Client: How does a binder grip a surface where arginines and acidic side chains lie close together among patches of hydrocarbon? That is the problem at this site on ribosomal RNA large subunit methyltransferase H from Betaproteobacteria. My binder is a nanobody, numbered sequentially along its chain.

Target: MRSLVLSLGHRPAAWIDEACKQYSSRLPKDWEIQWRELRAEPRSPSSPACQYMLREAQRIETSLQSGSFVMVALDERGSRLNSLQFAAQCGKWHEQGEQPAFVIGGADGLHPRIRDQAKLNLQLSSFTLPHGLVRVVIAEQLFRAWSILQQHPYHRA

Starting nanobody: QVQLVESVGGLVQPGDSLRLSCAASGPLSSLKVVAWFRQVPGKEREFVSHIQSDGYTDYADSVEGRFTISRDSAKRTVYLQMNTLAPEDTAAYYCAAVGSFPLRADEPKSYDSWGQGTLVTVSS

Co-folded model of the target and the binder:
Amino acid sequence: MRSLVLSLGHRPAAWIDEACKQYSSRLPKDWEIQWRELRAEPRSPSSPACQYMLREAQRIETSLQSGSFVMVALDERGSRLNSLQFAAQCGKWHEQGEQPAFVIGGADGLHPRIRDQAKLNLQLSSFTLPHGLVRVVIAEQLFRAWSILQQHPYHRA
Amino acid sequence: QVQLVESVGGLVQPGDSLRLSCAASGPLSSLKVVAWFRQVPGKEREFVSHIQSDGYTDYADSVEGRFTISRDSAKRTVYLQMNTLAPEDTAAYYCAAVGSFPLRADEPKSYDSWGQGTLVTVSS
């Protein structure tokens, strides 16, 4: 199962890059994570947030035209999955030859049209997480999901 | 590690077009990202464009709409079509590649294979 992680917003700190590599480098090639960083819309005090969110949604849609993706919106109001349930979902995508695209919104979150299009709206945590840390969580959870499906010792930690 | 060879650059007039090519010693299928960077003497290498193995492309703001990156897997070659060239585009252009998806495709440290560079000069 190859996956795409699509992020909007500012460049994360360098430790985020290293933390993501700690997990992504351990995945087999058929589980490779593809990273995409889209420019967030410049904010103006005179413009409403929904206008920036709509333009960002259009960039997300354009970016996903490069392939056949199952859109997974990362949404604080999304479905709650534990690690076993997430691994089971990854197993289904893997068996069906599907590639999930995990979409991380900008500072104001995702436009509703992205949440409405998504095959899955996923809540990563009941805690609010900074967007940089969300990338690390996704990388770790994808590695954990693979380890569960392979019965690899990592998942017991 | 793949060997990368850029085409000969050139001296052009403002508004002209130029196409750079980057030939790879191995199949493009082994490369997840191929990028172009440029460098003015005394400055750091600047991101220009990249193309990913699934066809996704991105551009620096300074070149978006004027430059187009493309690939030809049969010829093992990546191209940079540079239109509407301006004196600000004068630089040494470098092709770079990597066999895994980096977190940041716009940073030189993400790439492990580099061409020798080719000079493009846009006269005033």

Consultant: Charges need suitable partners, and nonpolar groups need a snug fit. The structures and binding changes here are all computed, with none confirmed by measurement. Initially, the binder's CDR2 and nearby framework face target Q34, R36 and R39, while CDR3 stretches from target E32 past W35 to R11 and D17. Each trial is compared with the current lead, beginning with your starting nanobody.

Client: How would binding shift if the binder took on Y56H and L103E?

Consultant: It would likely weaken. Y56 in CDR2 packs against target R36 and S63, and L103 in CDR3 against target I16, D17, W35 and R135. The variant has no reliable pose. Glutamate may be unwelcome beside the target's aspartate and tryptophan, but the histidine could also be responsible.

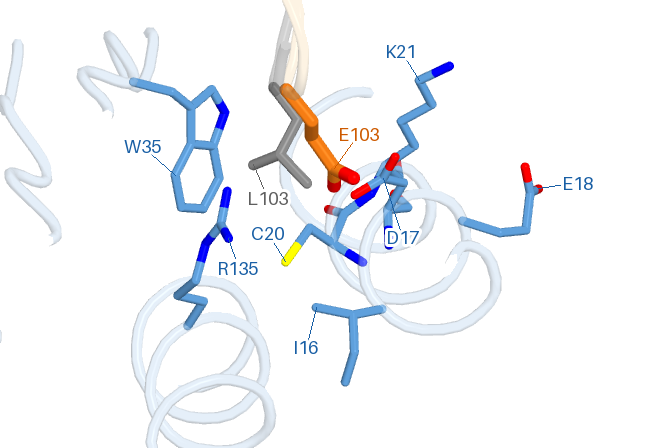
L103E overlaid on the earlier pose near target D17, W35 and R135, with the old side chain gray, the new one orange and target residues blue. Here and below, any dashes link polar atoms that lie close in one sampled model; some don't hold up in repeat predictions, and the text doesn't count them.

Client: Would K32R with P102D help or hurt the interaction?

Consultant: Hurt, and badly, by prediction. The binder's K32 in CDR1 forms a salt bridge with target E32 but also lies near the positive target R2. P102 in CDR3 only grazes target W35. No dependable pose emerges, though replacing proline could loosen the loop.

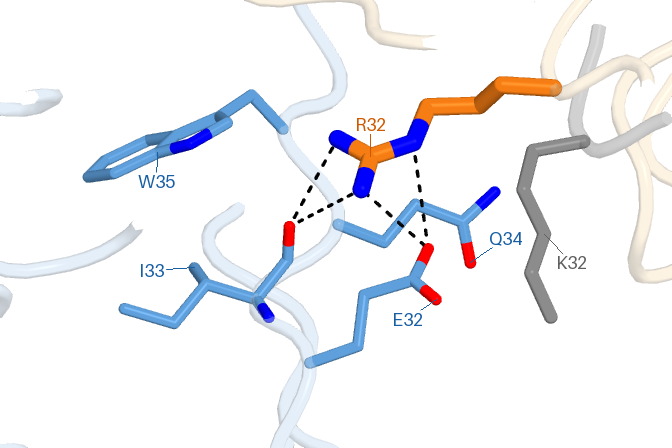
K32R with target E32, I33, Q34 and W35.

Client: Does the L103Y, D106L variant retain less affinity than the current lead?

Consultant: Yes, it is predicted to retain less. Tyrosine puts a larger, partly polar group in the leucine's place, while D106L removes the CDR3 charge that pairs with target R11. Either might matter, and the variant's placement is too uncertain to say.

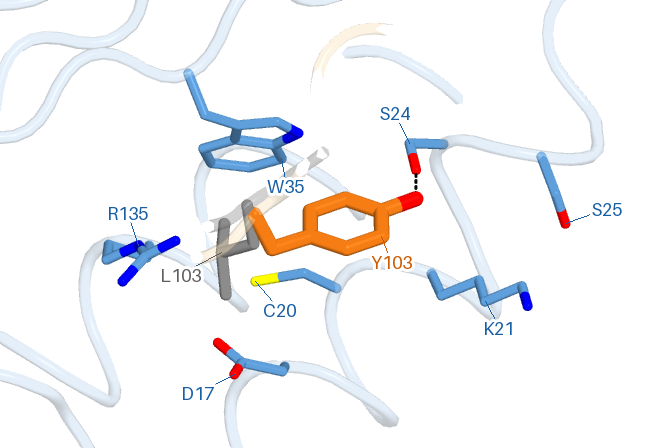
L103Y with target D17, C20, K21 and W35.

Client: Does Y56R alone reduce how well the binder holds on?

Consultant: Yes, the predicted hold is greatly reduced, and no trustworthy pose remains. The tyrosine ring lies against target R36. Arginine presumably gives up that packing and sets one positive charge beside another.

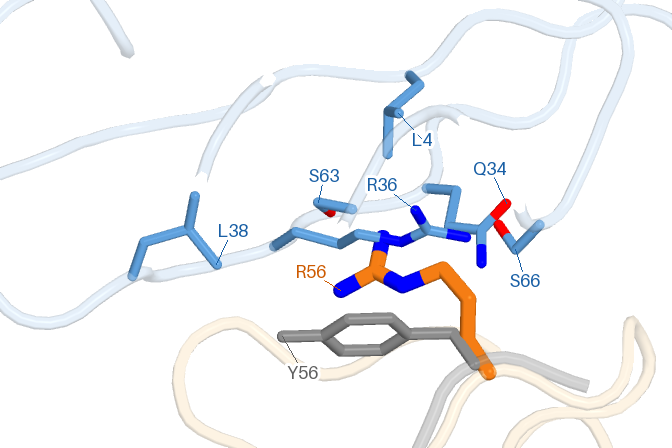
Y56R overlaid on the earlier pose near target R36, L38 and S63.

Client: Relative to the current lead, is the Q52E variant a tighter or a looser binder?

Consultant: Tighter, in the model. Glutamine at this CDR2 position hydrogen-bonds to target Q34. Glutamate, nearly the same shape, keeps that bond and adds a salt bridge to target R36, which plausibly contributes. Elsewhere, binder D54 gains a hydrogen bond to target S66 and binder F101 a backbone hydrogen bond with target E32, while L103 loses its packing on target R135. This variant becomes the current lead.

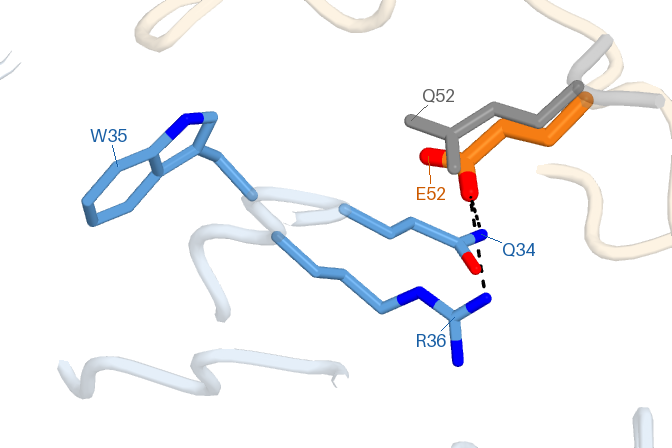
Q52E with target Q34, W35 and R36.

Client: How is the thermodynamic favourability of binding affected by Y56L with L103V?

Consultant: It is predicted to go down sharply. In the current lead, Y56 still rests on target R36 and S63, and L103 on target D17, C20 and W35. Both replacements are hydrophobic but smaller, so they may fill these spots poorly. There is no credible pose to check this against.

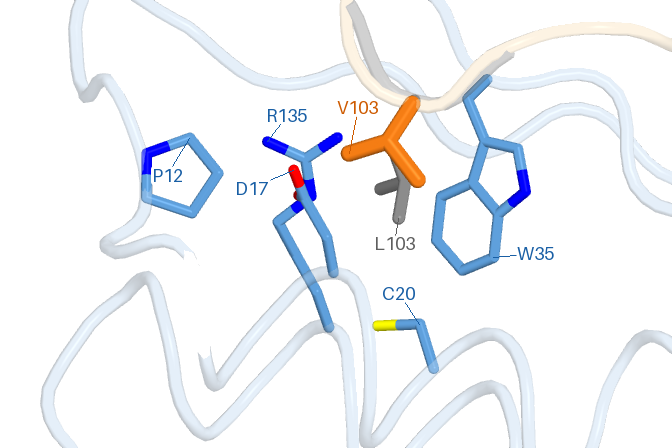
L103V overlaid on the earlier pose near target D17, C20 and W35.

Client: How would binding shift with E52S and K109D?

Consultant: It would probably not shift much. Serine loses the salt bridge to target R36 and only brushes target Q34, while position 109 in CDR3 has no lasting target contact as either residue. The contacts gained by D54 and F101 disappear, as does Y56's with target S63, but L103 picks up target P12, I16 and R135. That packing may compensate, so the salt bridge looks dispensable in this combination. The current lead keeps E52 and K109.

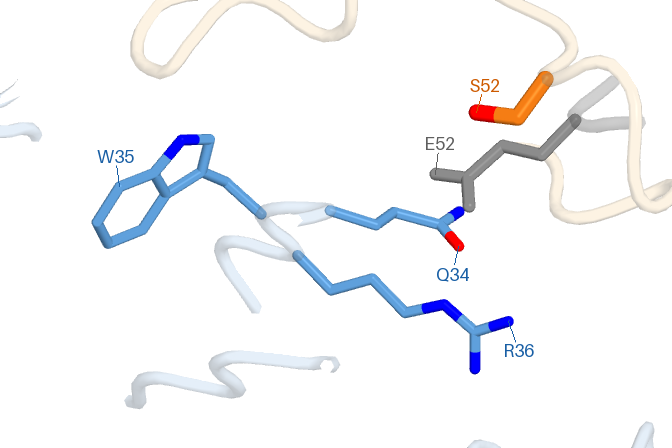
E52S with target Q34, W35 and R36.

Client: Would D54S with Y56H help or hurt?

Consultant: They are expected to hurt considerably. D54 hydrogen-bonds to target Q34 and S66 and forms a salt bridge with target R36, the arginine that Y56 rests on. Losing the charge and shrinking the ring together probably undermines CDR2's grip there, although the resulting pose is unresolved.

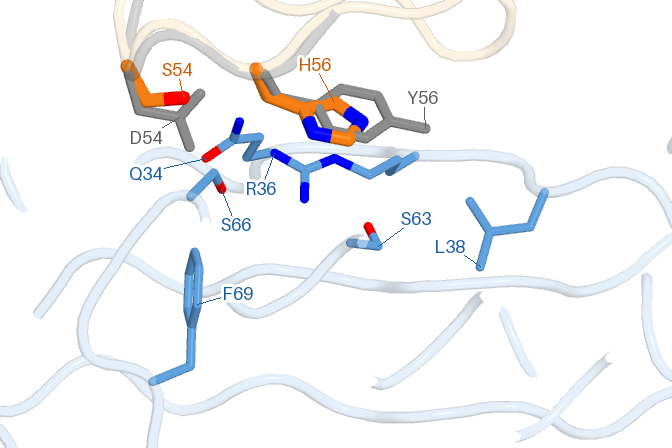
D54S and Y56H overlaid on the earlier pose near target Q34, R36, S63 and S66.

Client: Does the E52Q, L103F variant retain less affinity than the current lead?

Consultant: Yes, less is predicted. Glutamine keeps the hydrogen bond to target Q34 but gives up the salt bridge to target R36. Phenylalanine touches target D17, C20 and W35, just as leucine does. Undoing the helpful Q52E could explain the loss, so the ring itself cannot be called harmful.

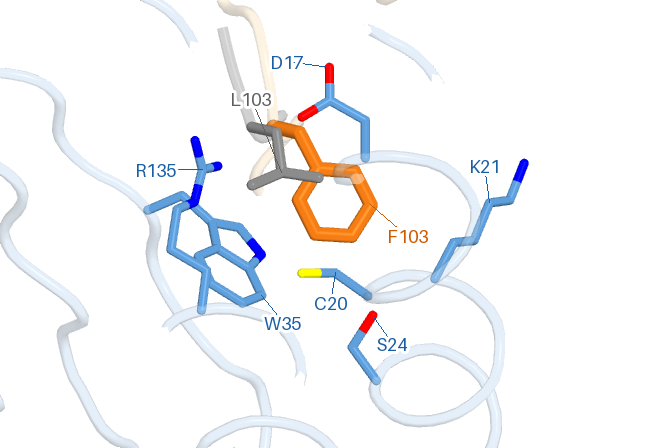
L103F with target D17, C20, K21 and W35.

Client: Do S100T and L103W reduce the binder's hold?

Consultant: Yes, the computed hold falls steeply, with no convincing pose. S100 in CDR3 makes only glancing contact with target E32. Tryptophan may be too bulky for the leucine's place between the target's helix and W35, though threonine's branching could also disturb the loop.

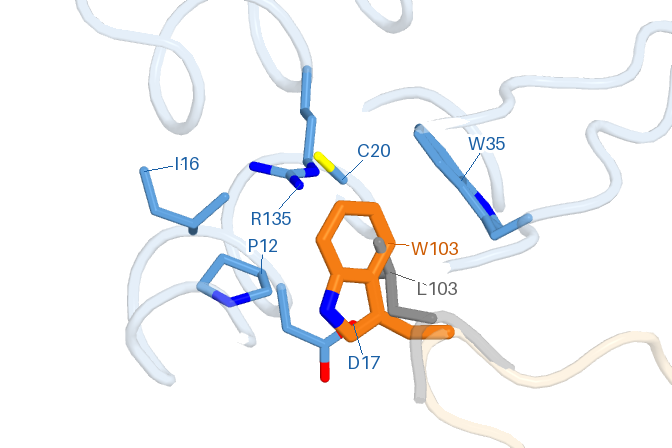
L103W with target D17, C20, W35 and R135.

Client: Is the K32R, R104P variant tighter or looser than the current lead?

Consultant: Much looser, by prediction, and its position on the target is uncertain. In the current lead, binder K32 lies near target R2 without its earlier salt bridge. R104 in CDR3 packs against target P12 and D17, hydrogen-bonding to the former's backbone and pairing with the latter's charge. Proline can form neither polar link and restricts the loop. Still, both trials containing K32R fare very poorly, so it may share the blame.

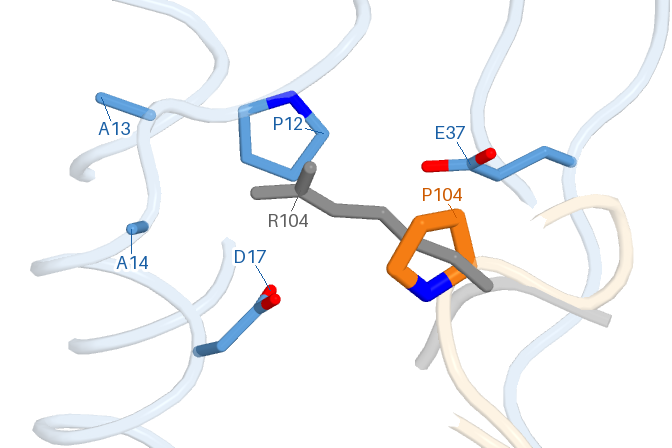
R104P overlaid on the earlier pose near target P12, D17 and E37.

Client: How do G99S and R104Y affect the favourability of binding?

Consultant: It goes up substantially in the prediction. Tyrosine gives up the arginine's salt bridge and its contacts with target P12. Instead it packs against target R11, D17 and E37 and hydrogen-bonds to target D17 and R135. A neutral ring whose hydroxyl can both donate and accept seems well suited to these mixed charges. Position 99 makes no persistent target contact before or after, but serine might steady CDR3, so the credit belongs to the pair. Both mutations enter the current lead.

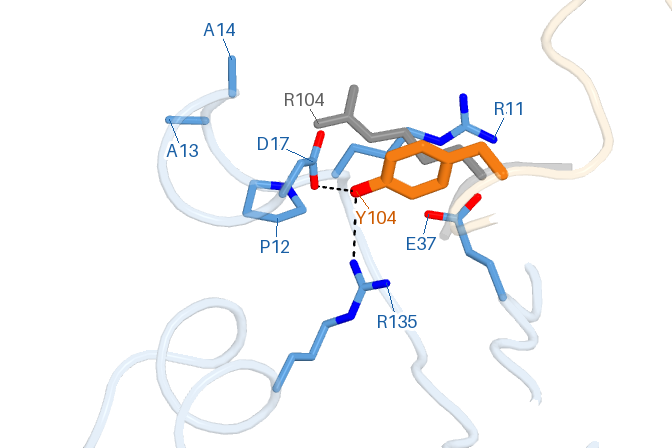
R104Y with target R11, P12, D17, E37 and R135.

Client: How would binding shift with Y56F and Y104F?

Consultant: It would likely weaken a great deal. Each mutation removes only a hydroxyl. F56 still packs on target R36 and S63, and adds target L38. F104 loses the hydrogen bonds to target D17 and R135, resting on target R11 and P12 instead. Binder F101 also loses its backbone bond with target E32 and its packing on target I33, while binder E107 gains packing on target R11. The contacts point toward the hydroxyl at 104, without isolating it.

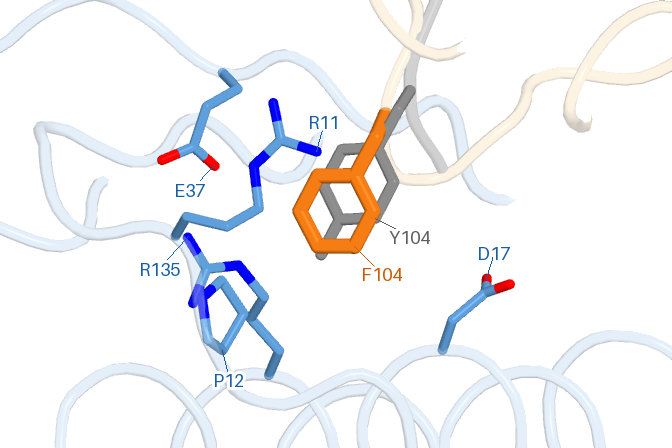
Y104F with target R11, P12, D17 and R135.

Client: Would Y56T with Y59N help or hurt?

Consultant: Hurt severely, according to the model, leaving no clear pose. Binder Y59 hydrogen-bonds to target R39 through its backbone, which asparagine could in principle still do. Threonine cannot reproduce Y56's broad contact with target R36 and S63, making it the likelier cause.

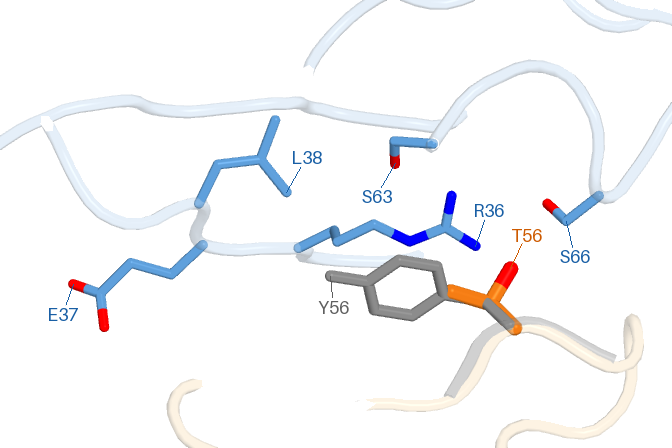
Y56T overlaid on the earlier pose near target R36, L38 and S63.

Client: Does the P102V, Y104N variant retain less affinity than the current lead?

Consultant: Yes, far less is expected. Asparagine can hydrogen-bond, but lacks the reach and ring that Y104 brings to target R11, D17, E37 and R135. Valine replaces a proline that hardly meets target W35 yet may shape CDR3. With the pose in doubt, both explanations remain open.

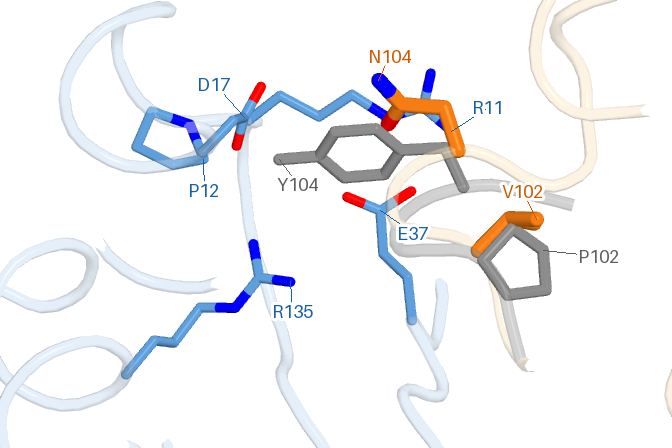
Y104N and P102V overlaid on the earlier pose near target R11, D17, E37 and R135.

Client: Does Y56V alone reduce the hold?

Consultant: Yes, the predicted hold is greatly reduced, and the binder has no well-defined placement. Valine adds no charge, so repulsion cannot explain this loss. The site beside target R36 and S63 apparently needs tyrosine's size and flat face, which a small hydrophobic group cannot supply.

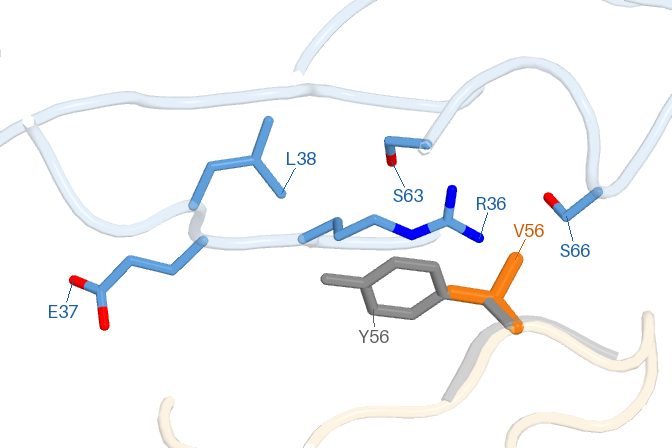
Y56V overlaid on the earlier pose near target R36, L38 and S63.

Client: Which design is best overall?

Consultant: The one carrying Q52E, G99S and R104Y. It is predicted to bind far better than the start, with a confidently modelled interface.

Its sequence: QVQLVESVGGLVQPGDSLRLSCAASGPLSSLKVVAWFRQVPGKEREFVSHIESDGYTDYADSVEGRFTISRDSAKRTVYLQMNTLAPEDTAAYYCAAVSSFPLYADEPKSYDSWGQGTLVTVSS

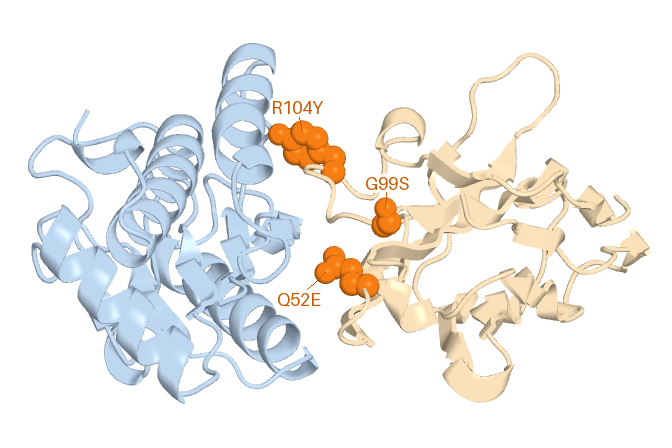
The final complex, with the target pale blue, the binder pale orange and the side chains that differ from the start as orange spheres.

Client: So what does this target want from a binder?

Consultant: The predictions favor acidic side chains facing its arginines: binder E52 and D54 at target R36, binder D58, D61 and E64 at target R39, and binder D106 and E107 at target R11. Several of these are never varied, and serine can stand in at 52 when paired with K109D.

They also favor tyrosines at binder 56, against target R36 and S63, and at binder 104, hydrogen-bonding to target D17 and R135, with S99 alongside. Binder F101 covers target E32 through Q34, a medium-sized hydrophobic leucine at 103 rests on target D17, K21 and W35, and binder K32 pairs with target E32.

The clearest things to avoid are a positive charge or a small aliphatic side chain at 56. On evidence from paired mutations only, the predictions also discourage stripping the hydroxyl or ring from 104, removing the charges at 54 or 106, replacing P102, using arginine at 32, and making 103 charged, smaller or much bulkier.